# A minibinder for a PIN-like domain

The target is a PIN-like domain-containing protein from Pseudomonadota.

Target sequence: MKTQVILVDWENVQPELLPALDLEGTKLLVFIGPHQTKLPFPLVEAVQKLGERAQYVKVSKQGKDALDMHIAFHVGRLSVQMADVYFHIIAKDTDYDPLITHLKDQKIGAAKWPDLASIPVLKRASAKTLKEQIEATKEWLHERKVNRPKTLKTLTNSLKTSAFAGRLTDEEIGALLEGLKDRQLIVIQGQKIEYPGELNT

Starting binder: DELARMARRFLRRLESGESEDPEIDYDEFRDEAYDYIERKRLFRGPPDDDLERAYQALLRSAKERGEEIIRELKRRS

Computed backbone of the complex, before any changes:
């Protein structure tokens, strides 16, 4: 699995932190502007929980686009230092669009998001109740369309590893499968899974 | 490389005669291959067109070869 590096332009956005930020293979860099002297406790708590996988990058000098340049520098440096890395820039403005385009041209994986919840796997992995998990699974199945798992074995594995990124226990996956069956979102026939057309469009 | 290993494993099961239900074996291979692609794109946006095209070509080739194997096994019975 690729290392995921999340770079937050904290000057531009202060996104809501998600419980699923501690996914394996995820690193967090929070870029702090020169005039930002206070940090909210939820951010500090999230960074502390991640330990070595998170750090603050304090931009010490004023200047137009100084924080943007620091983000670009770190992406460039990390892209050379790390094999198999994907970058996520959390910002709302368009100043990063040229960087994203250039990275794509260099075959370096990168995307820009307005907040953390826009990253689909983080949204799904933060679902805590069975009801939330069922809703997240409906959205995940909708996005997969013709690529939905066709066997019980592969549906179970895909929910565990792809949809919920290992955040659900085997017991939680079992409850999820029963919930999907009870709501007629899936039909289990031996080793095969069918998706009722009227319920999954 | 990993996708090719998955395809070879599927085809070996058909060739060895160990497959009790080739349709299920194909579906499992297809689902595992797509999961591999999805995990490589786990945090990405829309699918990479080149990767998707390679995946579809692999599926087509593996399915055609699998059907040839099944026909050949029937001729030998």
């Amino acid at each position: 699995m690729k290392t995921q590096v999340i770079l937050v332009d904290w000057e531009n956005v202060q996104p809501e932190l998600l419980p699923a930020l501690d996914l394996e293979g995820t690193k967090l860099l929070v870029f702090i502007g020169p005039h930002q002297t206070k940090l909210p406790f939820p951010l500090v708590e999230a960074v502390q929980k991640l330990g070595e996988r998170a750090q603050y990058v304090k931009v010490s000098k004023q200047g137009k686009d100084a924080l943007d340049m620091h983000i670009a520098f770190h992406v460039g440096r990390l892209s050379v230092q790390m094999a198999d890395v994907y970058f996520h820039i959390i910002a709302k403005d368009t100043d990063y669009d040229p960087l994203i385009t250039h990275l794509k041209d260099q075959k370096i994986g990168a995307a820009k998001w307005p907040d953390l919840a826009s990253i689909p796997v983080l949204k799904r992995a933060s679902a805590k109740t069975l009801k939330e998990q069922i809703e997240a699974t409906k959205e995940w199945l909708h996005e997969r369309k013709v690529n939905r798992p066709k066997t019980l074995k592969t549906l179970t594995n895909s929910l565990k590893t792809s949809a919920f990124a290992g955040r659900l226990t085997d017991e939680e996956i079992g409850a999820l499968l029963e919930g999907l069956k009870d709501r007629q979102l899936i039909v289990i026939q031996g080793q095969k899974i069918e998706y009722p057309g009227e319920l999954n469009t | 490389d990993e996708l090719a290993r998955m395809a070879r494993r599927f085809l070996r099961r058909l060739e060895s005669g160990e497959s009790e239900d080739p349709e299920i074996d194909y579906d499992e291979f297809r689902d595992e291959a797509y999961d591999y692609i999805e995990r490589k794109r786990l945090f990405r946006g829309p699918p990479d067109d080149d990767l998707e095209r390679a995946y579809q070509a692999l599926l087509r080739s593996a399915k055609e070869r699998g059907e040839e194997i099944i026909r050949e096994l029937k001729r030998r019975s």

Every structure and outcome here comes from a computational prediction of the interface, not from measurement.

## The loop after helix 2

The first mutant carries Arg44→Leu, and predicted binding is unchanged. In this binder loop, arginine only grazes the target's Tyr86 and Trp113. Leucine rests against Tyr86 without apparent benefit, so the starting design remains the template, the best design so far.

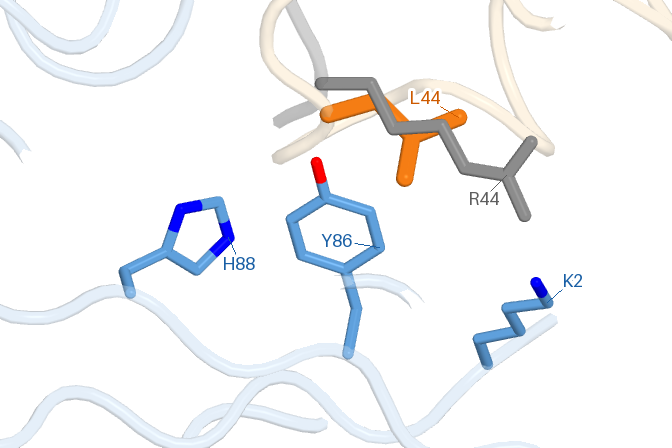
Arg44→Leu near target Lys2, Tyr86 and His88, with the old side chain gray, the new one orange and target residues blue. Here and below, any dashes link polar atoms that lie close in one sampled model; some don't hold up in repeat predictions, and the text doesn't count them.

Combining Asp35→Pro, Leu42→Phe and Arg44→Leu ranks far worse. No reliable pose emerges. In the template, Asp35 on helix 2 forms a salt bridge with target Arg144 and a hydrogen bond with Ser158, while binder Leu42 touches target Val121. Proline removes the charge and tends to break helices, making it a plausible culprit, though the bulkier Phe42 may contribute.

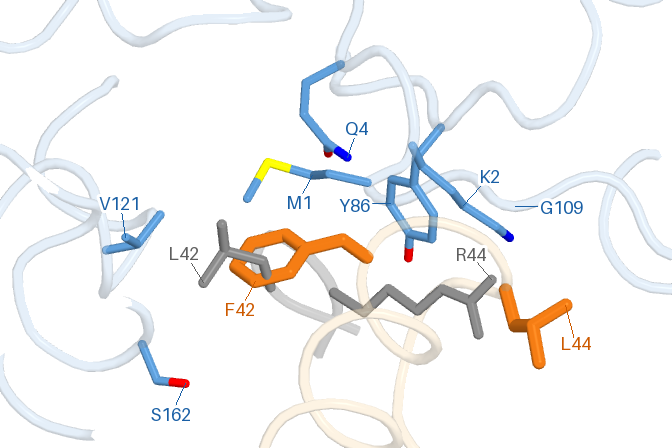
Leu42→Phe and Arg44→Leu laid onto the template's pose, near target Tyr86, Val121 and Ser162.

## Helix 3 and the preceding loop

Lys74→Arg leaves predicted binding where it was. This helix 3 position keeps its positive charge, and neither side chain makes lasting contact with the target.

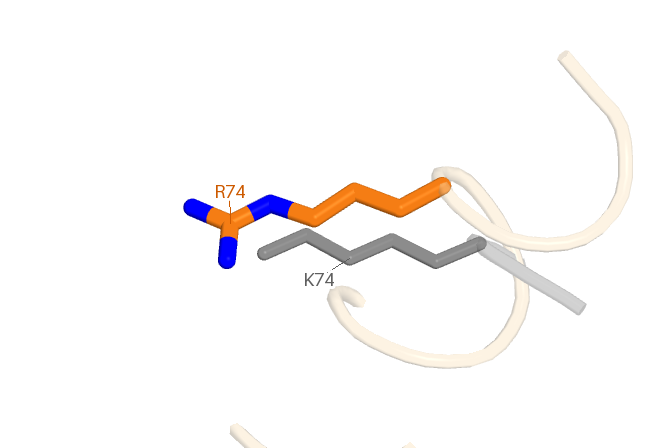
Lys74→Arg, with no target residue close enough to draw.

With Arg44→Trp, the mutant ranks level with the template. The large ring reaches the target's Gln4, Leu23, His88, Ile119, Val121 and Leu122. Binder Phe43 already covers most of this largely hydrophobic patch in the template, which may be why nothing is gained.

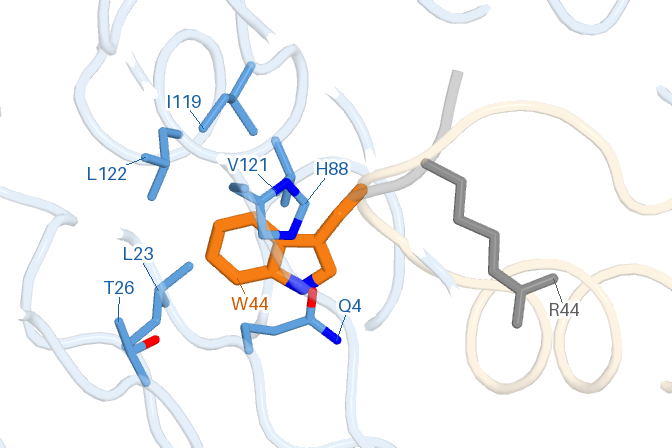
Arg44→Trp among target Gln4, Leu23, His88, Ile119, Val121 and Leu122.

## Charged positions on and around helix 2

Glu38→Asn reduces predicted binding. From helix 2, glutamate hydrogen-bonds to target Trp140 and pairs with the positive charge of Arg144. The shorter, neutral asparagine holds no steady contact, suggesting that this position needs reach, charge or both.

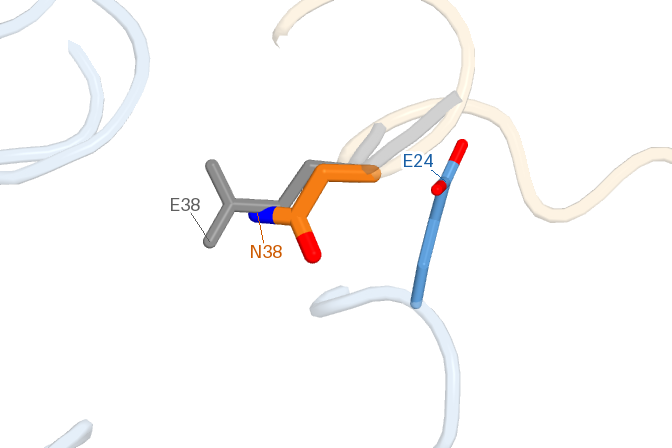
Glu38→Asn near target Glu24, with the old binder laid onto the new pose.

Together, Glu15→Arg, Asp48→Glu and Glu52→Met improve predicted binding, and this mutant becomes the template. The positions lie in helix 1, the loop and helix 3 respectively, and none engages the target before or after. Binder Asp35 gains a hydrogen bond to target Ser162, but the contacts do not reveal which replacement helps.

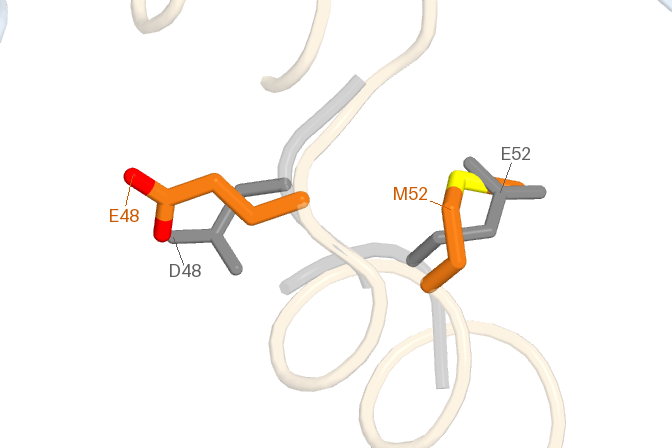
Asp48→Glu and Glu52→Met, with no target residue within drawing range.

Asp27→Ser makes no clear difference to the ranking and is not kept. Aspartate on helix 2 lies against target Lys150, whereas the smaller serine just brushes Lys150 and Thr151. Binder Arg44 also comes near the like-charged target Lys2. The acid at position 27 appears dispensable.

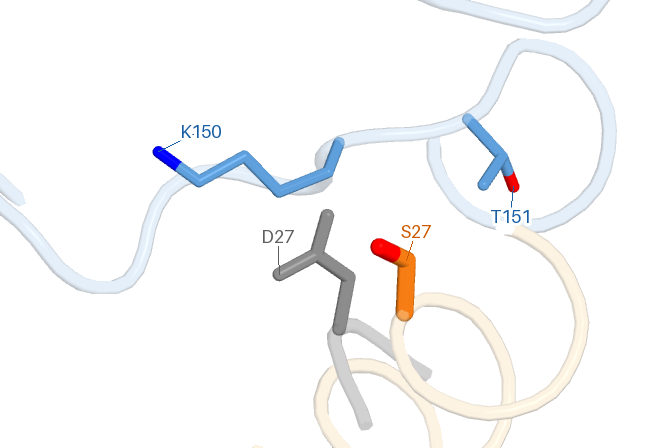
Asp27→Ser beside target Lys150 and Thr151.

Arg41→Asn ranks better and joins the template. Neither residue, at the end of helix 2, has a steady target partner, but neighbouring Leu42 now meets target Ser162. Asparagine often suits helix ends, so it may help by settling the loop.

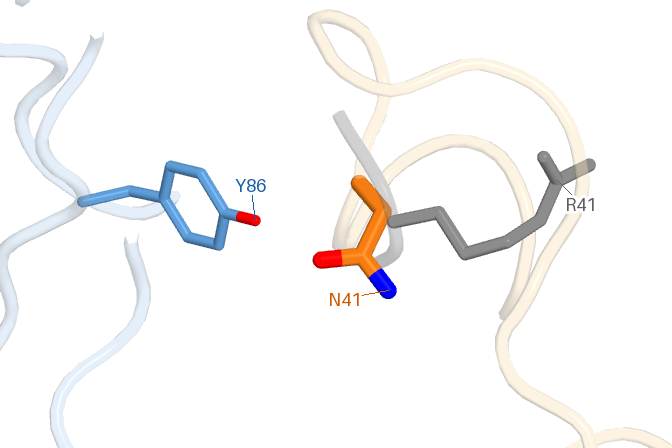
Arg41→Asn, shown with target Tyr86.

## Where helix 2 meets the loop

Predicted binding falls sharply with Tyr34→Gln, Leu42→Phe and Phe43→Ile. Tyr34 on helix 2 lies against target Arg144 and Asn147; glutamine keeps only Asn147, adding a hydrogen bond. Both loop positions lose their grip on the surface around target Val121. The binder shifts, breaking its Glu38 bond to target Trp140 and its contacts with target Thr161. No single replacement can be blamed.

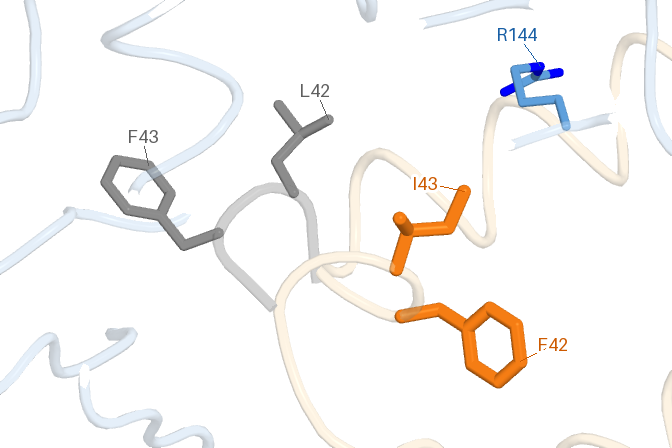
Phe43→Ile and Leu42→Phe with target Arg144, the old binder laid onto the new pose.

The mutant with Lys40→Ser, Arg44→Pro and Pro47→Val ranks worse. In this template Arg44 hydrogen-bonds to target Tyr86, whereas proline only skims Trp113. Binder Ser40 hardly reaches the target's N-terminus, and position 47 stays out of contact. Binder Leu42 also parts from target Ser162, perhaps because relocating a proline reshapes the loop.

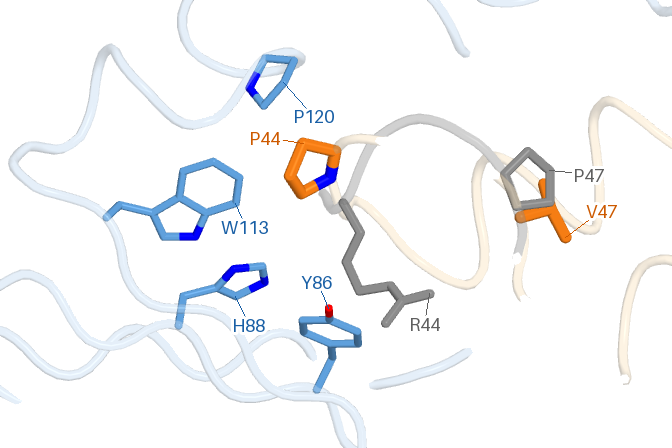
Arg44→Pro and Pro47→Val with target Tyr86, His88, Trp113 and Pro120.

On its own, Phe43→Val greatly reduces predicted binding. The phenyl ring nestles among target Gln4, Leu23, His88, Ile119, Val121 and Leu122. Valine instead touches target Lys2 and makes a backbone hydrogen bond with Tyr86, in a shifted pose that costs helix 2 contacts with target Thr161 and Ser162. A small, branched side chain seems unable to fill the patch and anchor the binder.

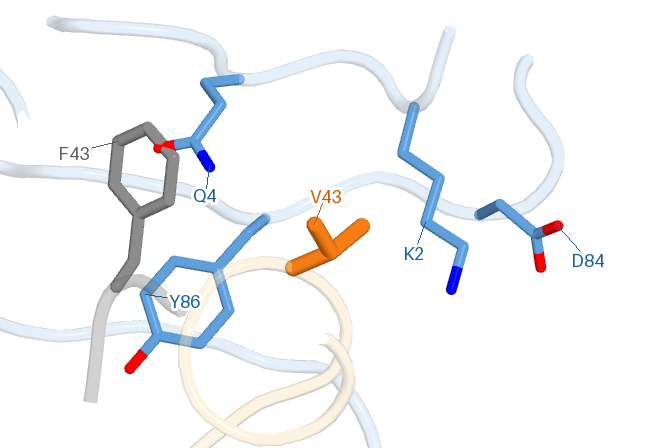
Phe43→Val near target Lys2, Gln4, Asp84 and Tyr86, with the old binder laid onto the new pose.

## Along helix 2 and its flanks

Arg30→Gly, Glu32→Asp and Leu42→Phe together rank far worse. The mutant cannot be placed with confidence. In the template, Arg30 hydrogen-bonds to the target backbone at Val146 and Arg148, while binder Glu32 scarcely reaches target Thr154. Glycine cannot make those side-chain bonds and may loosen helix 2. All three mutants carrying Phe42 have fared very poorly, but always alongside other replacements.

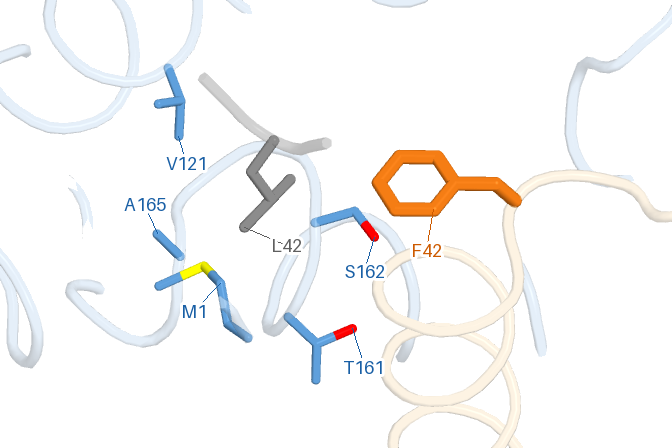
Leu42→Phe laid onto the template's pose, near target Val121, Thr161 and Ser162.

Predicted binding improves with Asp1→Ser, Asp27→Tyr and Ala54→Glu, and all three are carried forward. Only position 27 touches the target, lying against Lys150 before and after; an aromatic ring may suit lysine's long hydrocarbon stem. Binder Ile24 gains contact with target Thr151, while binder Arg30 leaves Lys150. Tyrosine is a plausible contributor, but its effect is not isolated.

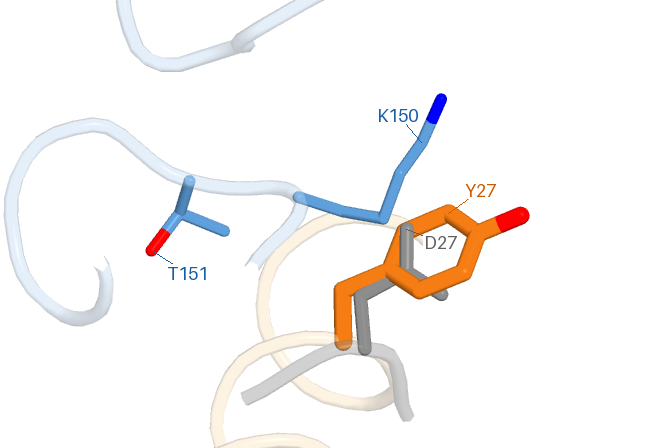
Asp27→Tyr beside target Lys150 and Thr151.

After Asp49→Glu, the ranking is essentially the same and the template stands. The replacement lengthens an acidic side chain on helix 3 that has no steady target contact in either form.

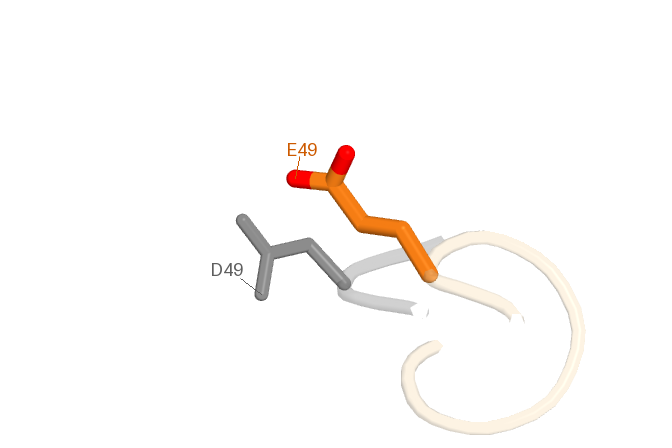
Asp49→Glu, with no target residue near enough to show.

Arg39→Lys, Phe43→Tyr and Arg44→Val jointly reduce predicted binding. Lys39 preserves contact with target Thr161 and Ser162, and Val44 with target Tyr86. Tyr43, however, retains only target Val121 from the phenylalanine's patch, possibly because its hydroxyl is hard to bury. Binder Leu42 also loses Ser162. New hydrogen bonds from Lys39 to Thr161 and from binder Glu38 to Ser162 evidently do not compensate.

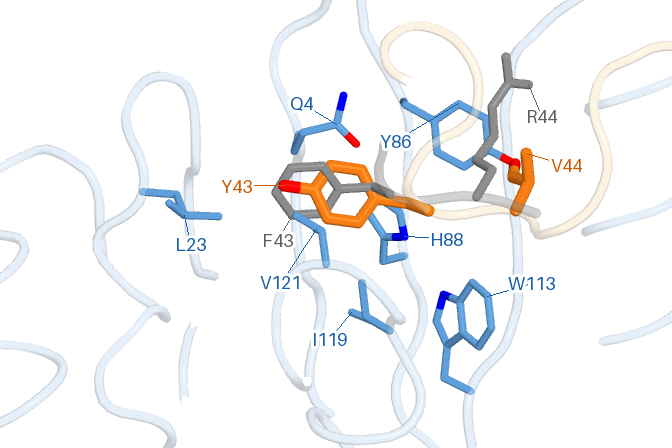
Phe43→Tyr and Arg44→Val among target Gln4, Tyr86, His88, Ile119 and Val121.

The combination of Asp31→Ala, Arg39→Ala and Arg44→Ala ranks far worse. Asp31 hydrogen-bonds to target Thr154 and the backbone of Lys150, whereas alanine merely touches Thr154. Ala39 gives up target Thr161 and Ser162, while Ala44 still meets target Tyr86. Binder Ile24 and Arg30 lose contacts too. The losses along helix 2 probably outweigh a new salt bridge from binder Asp50 to target Lys107.

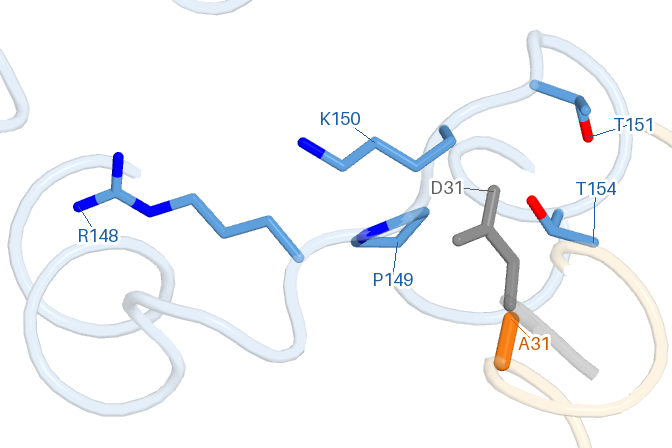
Asp31→Ala with target Arg148, Pro149, Lys150, Thr151 and Thr154.

## The whole interface

The best design ranks far better than the start. It carries Asp1→Ser, Glu15→Arg, Asp27→Tyr, Arg41→Asn, Asp48→Glu, Glu52→Met and Ala54→Glu.

Final binder: SELARMARRFLRRLRSGESEDPEIDYYEFRDEAYDYIERKNLFRGPPEDDLMREYQALLRSAKERGEEIIRELKRRS

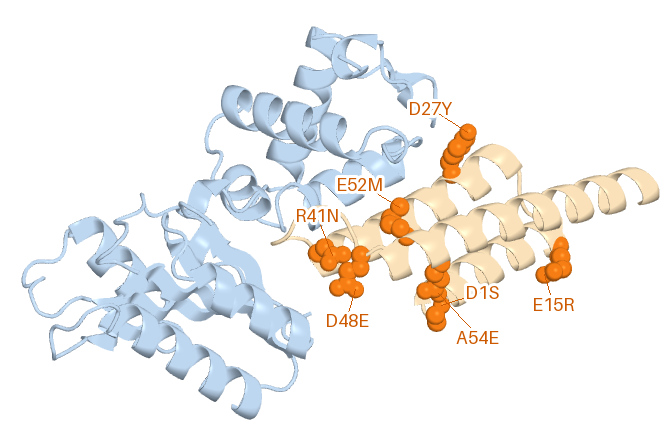
The final complex, with the target pale blue, the binder pale orange and side chains that differ from the start as orange spheres.

The predictions favor a polar helix face followed by a hydrophobic anchor. Single replacements give the firmest evidence, supporting phenylalanine at binder position 43 for the patch around target Ile119, Val121 and Leu122, and glutamate at 38 for target Trp140 and Arg144. Combined replacements suggest also keeping the binder's hydrogen-bonding Arg30, Asp31 and Asp35, along with Tyr34 and Leu42 for packing.

Asparagine is favored over arginine at 41, although it makes no steady contact itself. Position 27 accepts aspartate, serine or tyrosine, and position 44 tolerates leucine or tryptophan without gain. The predictions argue against shrinking Phe43 or trading away the central acids of helix 2. More tentatively, they disfavor a hydroxyl at 43, a ring at 42, proline or glycine within helix 2, and moving prolines in the loop.